# Antibody substitutions against a DUF961 domain-containing protein

The target is a DUF961 domain-containing protein from Eubacteriales.

Target sequence: MSKLVGFRRFTSKKNGKDYCVAEVVTPFNQRELNAGAVGSKTEQVFMPENQYDLLKTSDIGKELQFDYELSGGRAYLVNVTVK

Starting antibody Fv, with heavy (HC) and light (LC) chains each numbered sequentially: VH: EVQLVESGGGLVQPGGSLRLSCAASGFTSSNSLTNWVRQAPGKGLEWVGEIYIFGPDETTHYAESVKGRFTISRDDSKNSLYLQMNSLKTEDTAVYYCARLYFIYDSSSGRYRRQFPWGQGTTVTVSS VL: DIVMTQTPLSLSVTPGQPASISCKSSQSLLWSKGRTYLNWVLQKPGQSPQRLIYEASKRYSGVPDRFSGSGSGTDFTLKISRVEAEDVGVYYCMQTFGPYTFGQGTKLEIK

Computed backbone of the complex, before any changes:
């Protein structure tokens, strides 16, 4: 369960391209809690290119669902849904 | 549909270096996974390595047989990926393919479609 | 590495007859979200590999419905219900659960 707390468009100085990043707060999983984590973690999620316009100001505080594809031992973010 | 074109193959002596290119057309990759796969003459397919692109960042991984000698990099200005091959060995002789996994949202179906094109390949020969 | 084992390595088929190719993986290709990361590719003579099947049983767009895949876990099968001349080539199973590995290939020929 990841809660949207912000998002922004920006142009990367690394390659000059435009991106969208979501700022989210996510609960620690049970392994992290057992290792002494407290509260929630923050994460930045780069939005899929076809979803740069998905997030709206009214979505702040809503839950996001992230859909991943697994390939080559890596999780590949393919879709974001606002709940 | 994305089309992939490999280039830069050729004849090189053992210990030499060569840079292959994988140029994409029709789609600039963001959040994509590209693999280099090779095929030695008369043999099957062998994975060489990958680059996963997410936003402005990337991660790379390599087969043990090439780790430390091969490096995958990106050039977004040319919509291209490179396979830099150093310290080449005769067993690196192969046709080299790039293959890219990416997804396109299809608004008419409300689903994304999986795409997995392969390029035509470029031949590397490592020989004295 | 995940080892992929194909059988048979060579198959000769009369046109119009069915063909079946087996692929076994050394570990499960089932991801926790219920997807199976087994693919089939075809390399026609003189051509680069082309995708056929993903997630064990799903056809890529443009792949004829005479091709069907099945299986889960570690045992997988590719079937061609009626072999045509254009189906000649080498078939590879490929796993994408981990770093990609391929079966040895199955060469399909017309008898």
């Amino acid at each position: 369960m990841s809660k949207l707390v912000g998002f922004r468009r920006f142009t990367s100085k690394k390659n000059g391209k435009d991106y969208c990043v979501a700022e989210v707060v996510t609960p620690f999983n049970q392994r992290e809690l057992n290792a002494g984590a407290v509260g929630s973690k923050t994460e930045q999620v780069f939005m899929p290119e076809n979803q740069y316009d998905l997030l709206k100001t009214s979505d702040i505080g809503k839950e996001l669902q992230f859909d991943y594809e697994l390939s080559g031992g890596r999780a590949y973010l393919v879709n974001v849904t606002v709940k | 549909e994305v089309q992939l074109v490999e280039s830069g193959g050729g004849l090189v002596q053992p210990g030499g270096s060569l840079r292959l290119s994988c140029a994409a057309s029709g789609f600039t990759s963001s959040n994509s996974l590209t693999n280099w796969v090779r095929q030695a003459p008369g043999k099957g397919l062998e994975w060489v390595g990958e680059i996963y692109i997410f936003g402005p960042d990337e991660t790379t991984h390599y087969a043990e047989s090439v780790k430390g000698r091969f490096t995958i990099s990106r050039d977004d200005s040319k919509n291209s990926l490179y396979l830099q091959m150093n310290s080449l060995k005769t067993e690196d002789t192969a046709v080299y393919y790039c293959a890219r996994l990416y997804f396109i949202y299809d608004s008419s179906s409300g689903r994304y479609r999986r795409q997995f094109p392969w390029g035509q390949g470029t031949t590397v020969t490592v020989s004295s | 590495d995940i080892v992929m084992t194909q059988t048979p390595l060579s198959l000769s088929v009369t046109p119009g007859q069915p063909a079946s190719i087996s692929c076994k993986s050394s570990q499960s290709l089932l991801w926790s979200k219920g997807r199976t990361y087994l693919n089939w590719v075809l390399q026609k003579p003189g051509q680069s590999p082309q995708r056929l099947i993903y997630e064990a049983s799903k056809r890529y767009s443009g792949v004829p419905d005479r091709f069907s895949g099945s299986g889960s876990g570690t045992d997988f099968t590719l079937k061609i219900s009626r072999v045509e001349a254009e189906d000649v080539g080498v078939y590879y199973c490929m796993q994408t659960f981990g770093p990609y590995t391929f079966g040895q290939g199955t060469k399909l020929e017309i008898k």

All structures and binding changes here are computational predictions, not experimental observations.

## HC S32H

What happens when histidine replaces serine at HC 32 in CDR-H1? The substitution is predicted to be harmless, and the starting design remains the template, the best design so far.

HC S32 makes a backbone hydrogen bond to target Y76, whereas histidine finds no stable contact. The bond from HC G55 to target Y19 also disappears, so neither seems essential.

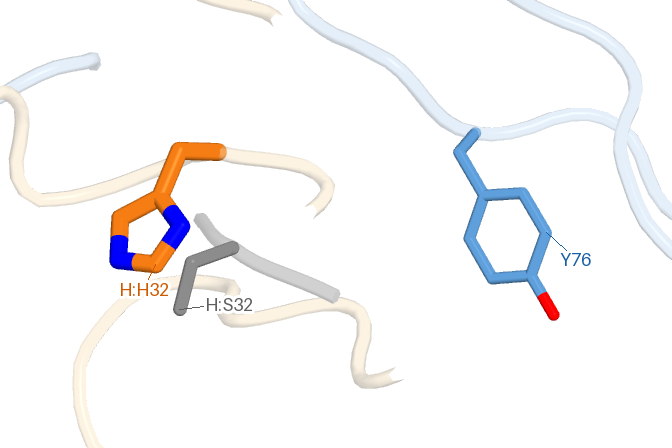
HC S32H beside target Y76, with the old side chain in gray, the new one in orange and target residues in blue. The close-ups each come from a single predicted structure, whose polar contacts are dashed; some don't hold up in repeat predictions, and the text doesn't count them.

## HC P56V

How does valine compare with proline at HC 56 in CDR-H2? The mutant is predicted to bind worse and is set aside.

The proline rests against target S12, Y19 and F46, and its backbone hydrogen-bonds to target K14. The mutant cannot be placed reliably, so its contacts are unknown. Proline's rigid ring may help shape this loop.

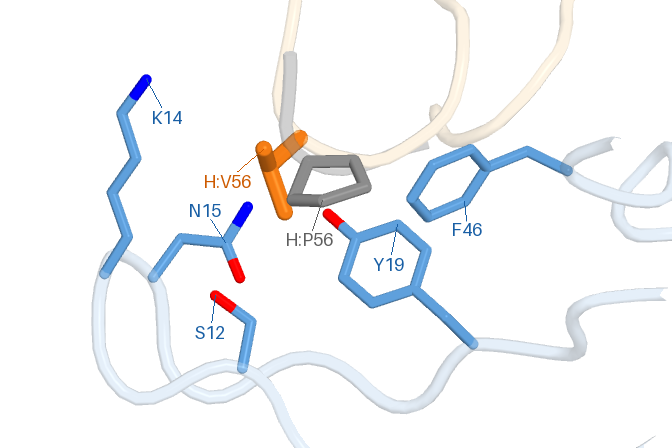
HC P56V with target S12, K14, N15, Y19 and F46.

## HC G55E + LC G98A

What if glycines in CDR-H2 and CDR-L3 become glutamate and alanine? The modelled interaction is about as strong as before, and the template stays.

HC E55 trades glycine's backbone hydrogen bond to target Y19 for a salt bridge with target K17. LC A98 grazes target L70, where glycine grazed G72 and G73. The binder shifts, and gains and losses elsewhere may cancel out.

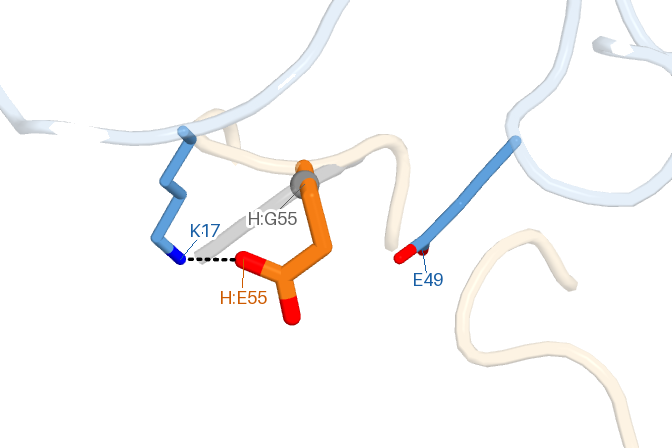
HC G55E with target K17 and E49, the old binder overlaid on the new pose.

## HC S32W

How does tryptophan fare at HC 32? It is predicted to be harmful, so serine stays.

No reliable binding pose emerges. Losing serine's backbone bond to target Y76 is an unlikely explanation, since histidine loses it without penalty. The larger double ring may simply be too bulky here.

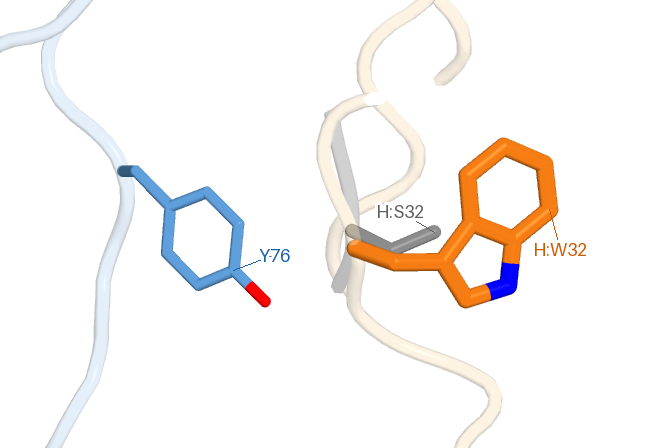
HC S32W with target Y76, the mutant overlaid on the template's pose.

## LC F97H

What does histidine do in place of phenylalanine at LC 97 in CDR-L3? Predicted binding is essentially unchanged, and the template keeps phenylalanine.

Both residues lie against target L70 and form a backbone-to-backbone hydrogen bond with target G73. A more polar flat ring apparently does the same job.

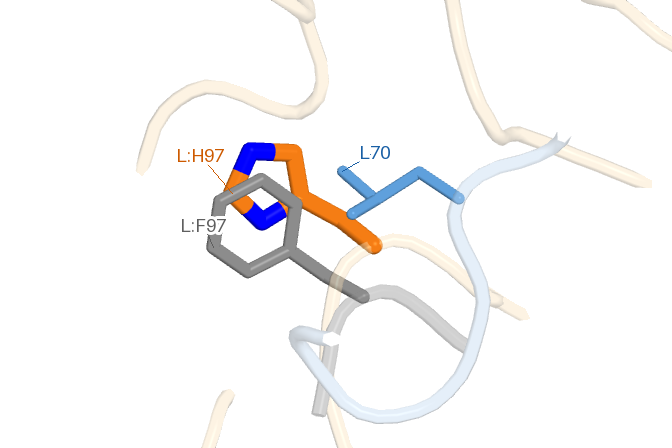
LC F97H beside target L70.

## HC Y52A + LC R35K

What comes of pairing alanine at HC 52 in CDR-H2 with lysine at LC 35 in CDR-L1? The modelled interaction gets much stronger, and this mutant becomes the template.

HC A52 still touches target Y76 but gives up tyrosine's hydrogen bond to the backbone of target L77. LC K35 keeps arginine's salt bridge with target E69 and also packs against it. Elsewhere, HC F54 settles on target Y76 and HC S30 hydrogen-bonds to target E49, although HC G55 loses its bond to target Y19 and HC R74 nears the like-charged target K17.

Removing the bulky tyrosine may let CDR-H2 fit more closely around target Y76. Neither substitution is tested alone, however, so the credit belongs to the pair.

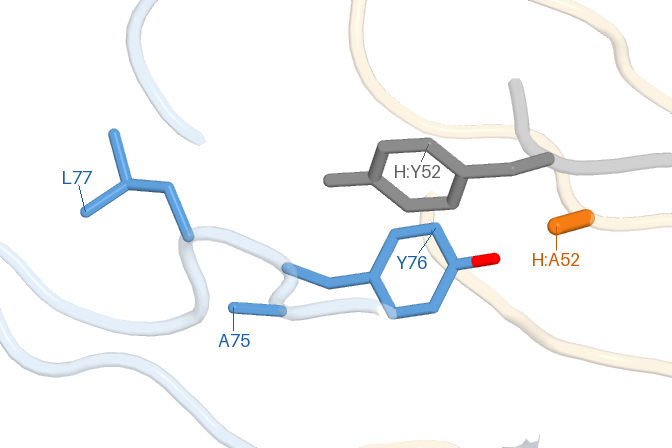
HC Y52A with target A75, Y76 and L77.

## HC Y112W + LC Y37M

What if tyrosines in CDR-H3 and CDR-L1 become tryptophan and methionine? This mutant is predicted to bind far more weakly and is dropped.

In the template, both tyrosines hydrogen-bond to target E69. HC Y112 also lies across target D67, E69, V78 and N79, whereas tryptophan sits against N50, Q51 and N79, bonding to the last. LC M37 still touches target L70 but lacks tyrosine's bonds to E69 and the L70 backbone. The missing hydroxyls plausibly matter, though their effects cannot be separated here.

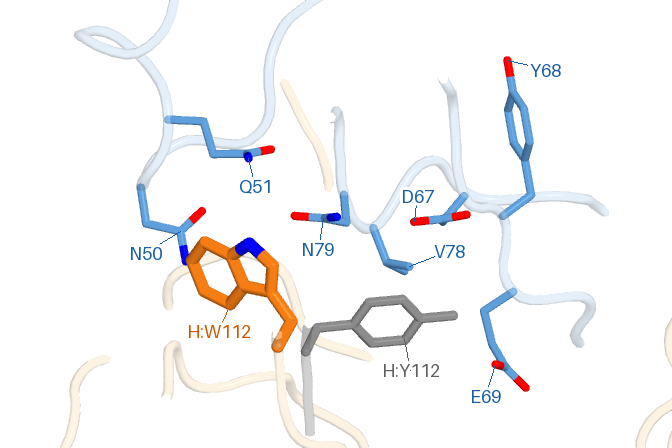
HC Y112W with target N50, Q51, D67, E69, V78 and N79.

## LC Y100A

What follows from trimming LC Y100 in CDR-L3 to alanine? The modelled interaction gets much weaker, so tyrosine stays.

Alanine cannot replace the hydrogen bond to target S71 and makes no lasting contact. HC H61 also loses its bond to target R74, and HC Y112 lets go of target E69, suggesting that LC Y100 supports the wider interface.

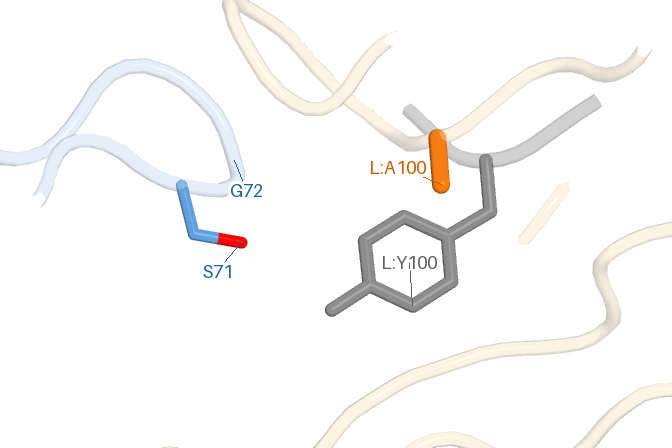
LC Y100A with target S71 and G72.

## LC Y37N

How does asparagine compare with tyrosine at LC 37? The mutant is predicted to bind far worse and is not kept.

Like methionine, asparagine touches target L70 without hydrogen-bonding to its backbone or to target E69. The binder shifts, and HC Y112 loses its own bond to E69. New bonds from HC E50 to target S71 and Y76 apparently do not compensate. This position seems to need both tyrosine's reach and its polar tip.

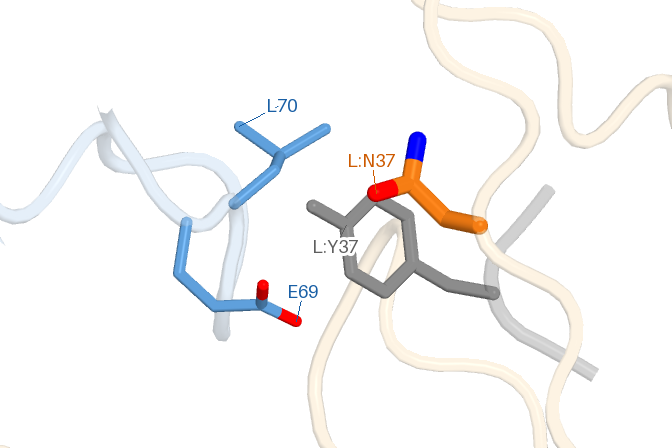
LC Y37N with target E69 and L70.

## HC I104M

What does methionine do in place of isoleucine at HC 104 in CDR-H3? It is predicted to be very harmful, and isoleucine stays.

Isoleucine only brushes target N50 and methionine has no stable contact, so direct contacts explain little. Among other rearrangements, HC F103 leaves target E69 and picks up N79, while HC H61 loses target R74. The branched side chain may help hold the loop's shape.

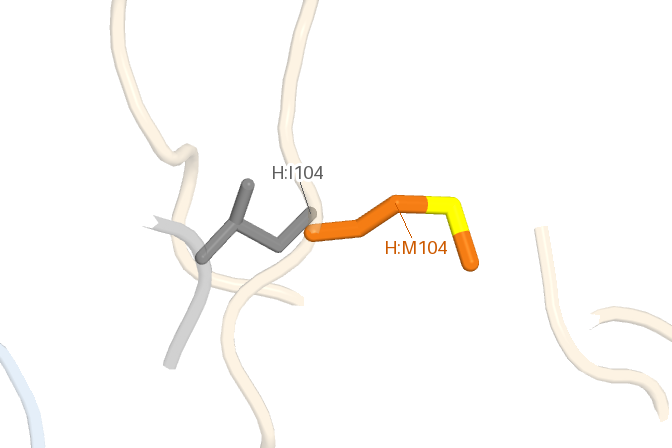
HC I104M, the old binder overlaid on the new pose, with no target residue near enough to draw.

## LC T96I

What if threonine at LC 96 in CDR-L3 becomes isoleucine? The mutant is predicted to bind more weakly, leaving the template as it is.

The backbone-to-backbone hydrogen bond with target G72 survives, but HC L33 loses contact with target S71. A larger, nonpolar side chain may disturb its neighbours, though the contacts offer no clear cause.

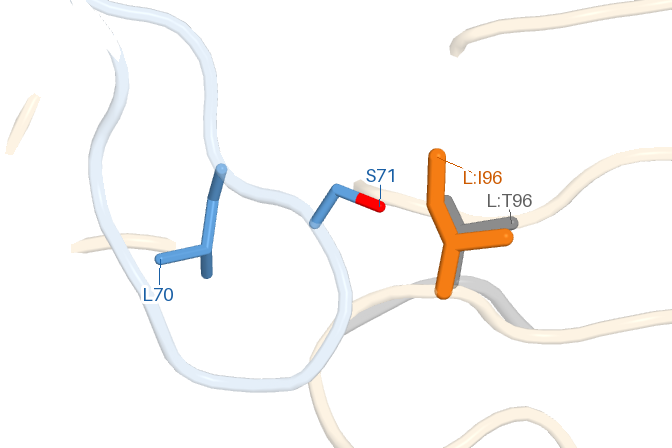
LC T96I with target L70 and S71.

## HC Y105F + LC G98N

How do phenylalanine at HC 105 in CDR-H3 and asparagine at LC 98 fare together? The modelled interaction gets much weaker, and neither is carried forward.

HC Y105 skims target N50 and N79, while phenylalanine holds no contact. LC N98, like glycine, only grazes target G72 and G73. Yet the binder shifts, forming some new contacts while breaking hydrogen bonds from HC S30 to target E49 and from HC H61 to target R74. Either substitution could be responsible.

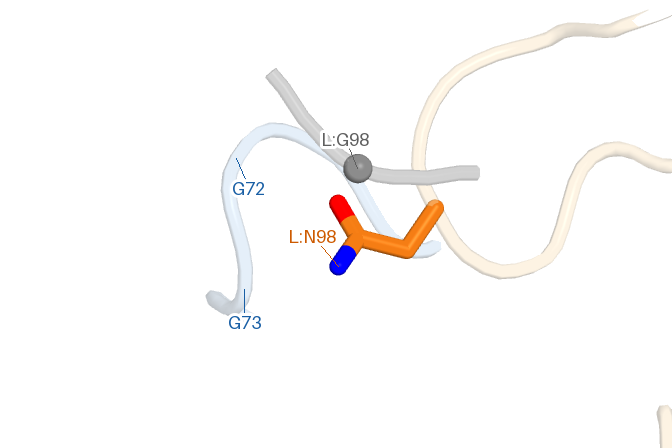
LC G98N with target G72 and G73.

## HC L33I

What happens when leucine at HC 33 in CDR-H1 becomes its isomer, isoleucine? This mutant is predicted to bind better and takes over as the template.

Leucine touches target S71 and Y76, while isoleucine touches only Y76, so the contacts do not explain the gain. Branching closer to the backbone may steady the loop or suit the aromatic ring better.

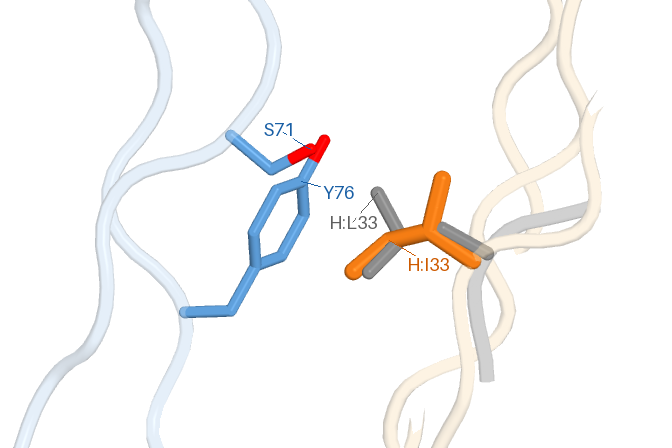
HC L33I with target S71 and Y76.

## HC Y112F

What is the effect of swapping HC Y112 for phenylalanine, which lacks only the hydroxyl? The mutant is predicted to bind worse, so tyrosine stays.

The hydrogen bond to target E69 goes, and the ring leaves target D67, E69 and V78 for N50 and Q51, still touching N79. Tryptophan moves the same way, which suggests that the hydroxyl anchors the ring.

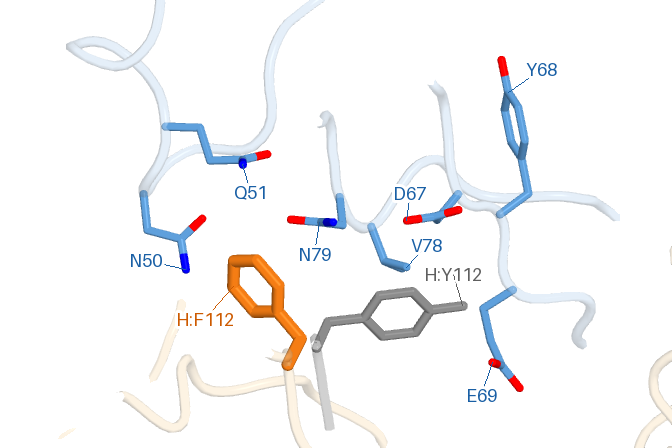
HC Y112F with target N50, Q51, D67, E69, V78 and N79.

## LC F97V

How does valine fare at LC 97? It is predicted to be very harmful and is set aside.

Valine preserves phenylalanine's contact with target L70 and backbone bond to target G73. However, HC Y112, LC W31 and LC K35 all stop packing against target E69, while LC Y37 starts to. Since histidine is tolerated, a flat ring here may support the surrounding side chains in a way valine cannot.

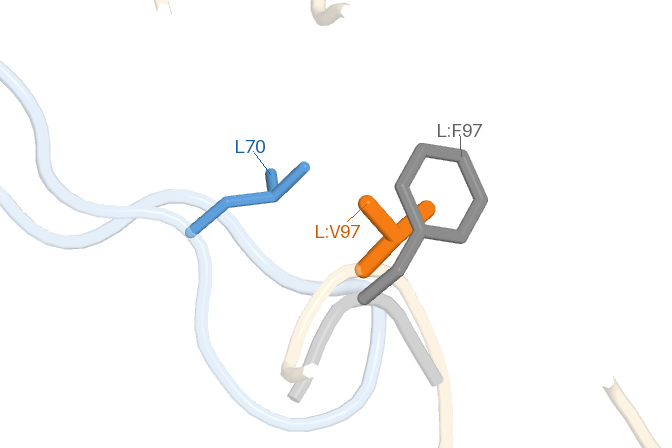
LC F97V beside target L70.

## LC G98L

What if leucine replaces glycine at LC 98? The mutant is predicted to bind far more weakly, and glycine remains.

Glycine sits just within reach of target G72 and G73, and the leucine mutant yields no trustworthy pose. Space is probably limited, which would also fit the neutral pair containing alanine and the unfavorable pair containing asparagine.

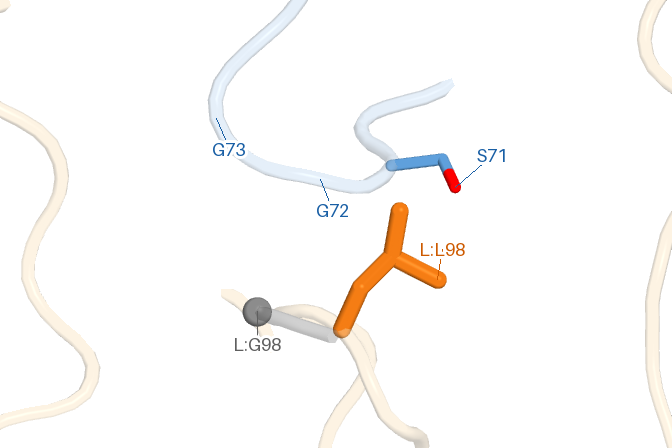
LC G98L with target S71, G72 and G73.

## HC F54I

How does isoleucine compare with phenylalanine at HC 54 in CDR-H2? The modelled interaction gets much weaker, so the template is unchanged.

Both side chains touch target Y76, but in the mutant HC Y112 loses its hold on target D67 and E69 and bonds to Q51 instead. Ring-to-ring packing may seat the binder in a way that an aliphatic side chain does not.

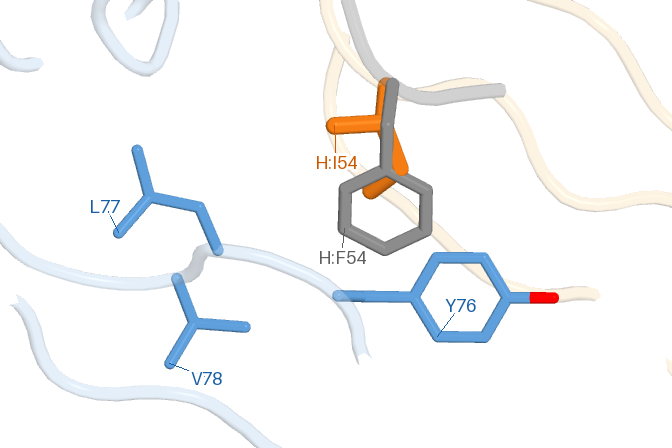
HC F54I with target Y76, L77 and V78.

## HC N31D

What does aspartate do in place of asparagine at HC 31 in CDR-H1? The substitution is predicted to be helpful and joins the template.

In the preceding template, asparagine only brushes target P48, E49 and L77. Aspartate packs against target E49 and hydrogen-bonds to its backbone, while HC S29 gains a bond to the same residue. These contacts seem to outweigh the cost of bringing two negative charges together.

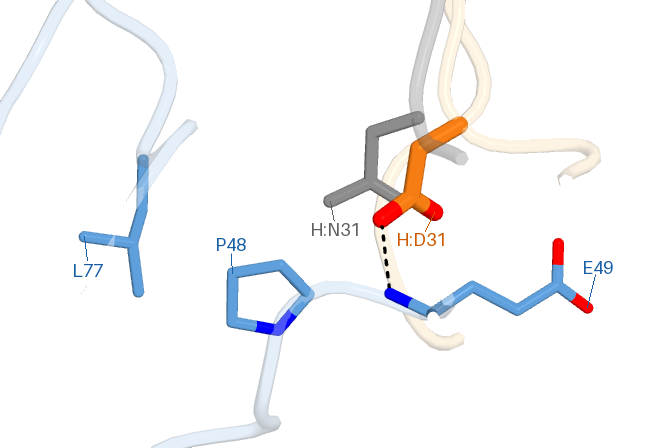
HC N31D with target P48, E49 and L77.

## HC N31D + HC L33I + HC Y52A + LC R35K

The best design overall carries these four substitutions and is predicted to bind far more tightly than the starting antibody.

Final sequence: VH: EVQLVESGGGLVQPGGSLRLSCAASGFTSSDSITNWVRQAPGKGLEWVGEIAIFGPDETTHYAESVKGRFTISRDDSKNSLYLQMNSLKTEDTAVYYCARLYFIYDSSSGRYRRQFPWGQGTTVTVSS VL: DIVMTQTPLSLSVTPGQPASISCKSSQSLLWSKGKTYLNWVLQKPGQSPQRLIYEASKRYSGVPDRFSGSGSGTDFTLKISRVEAEDVGVYYCMQTFGPYTFGQGTKLEIK

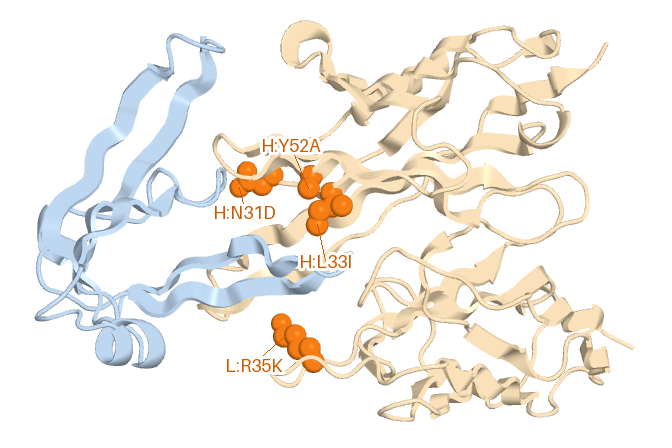
The final complex, with the target in pale blue, the binder in pale orange and side chains that differ from the start as orange spheres.

## What this target wants from a binder

The predictions favor a binder that surrounds target E69 with positive charges, from LC K35 and HC R114, and with tyrosine hydroxyls, from LC Y37 and HC Y112. Around target Y76, they favor isoleucine at HC 33, an aromatic ring at HC 54 and a small residue at HC 52, though that alanine is tested only alongside LC K35.

Along target L70 to G73, the preferred CDR-L3 has threonine at LC 96, a flat ring at LC 97, very little bulk at LC 98 and a tyrosine at LC 100 to reach target S71. Near target E49, hydrogen-bonding residues in CDR-H1 score well, even an aspartate at HC 31.

The predictions argue against removing the tyrosines that bond to target E69 and S71, replacing the rings at HC 54 or LC 97 with branched aliphatic side chains, or putting tryptophan at HC 32 or leucine at LC 98. They also favor keeping HC P56 and HC I104, which may shape their loops: even a residue that hardly touches the target can be costly to change.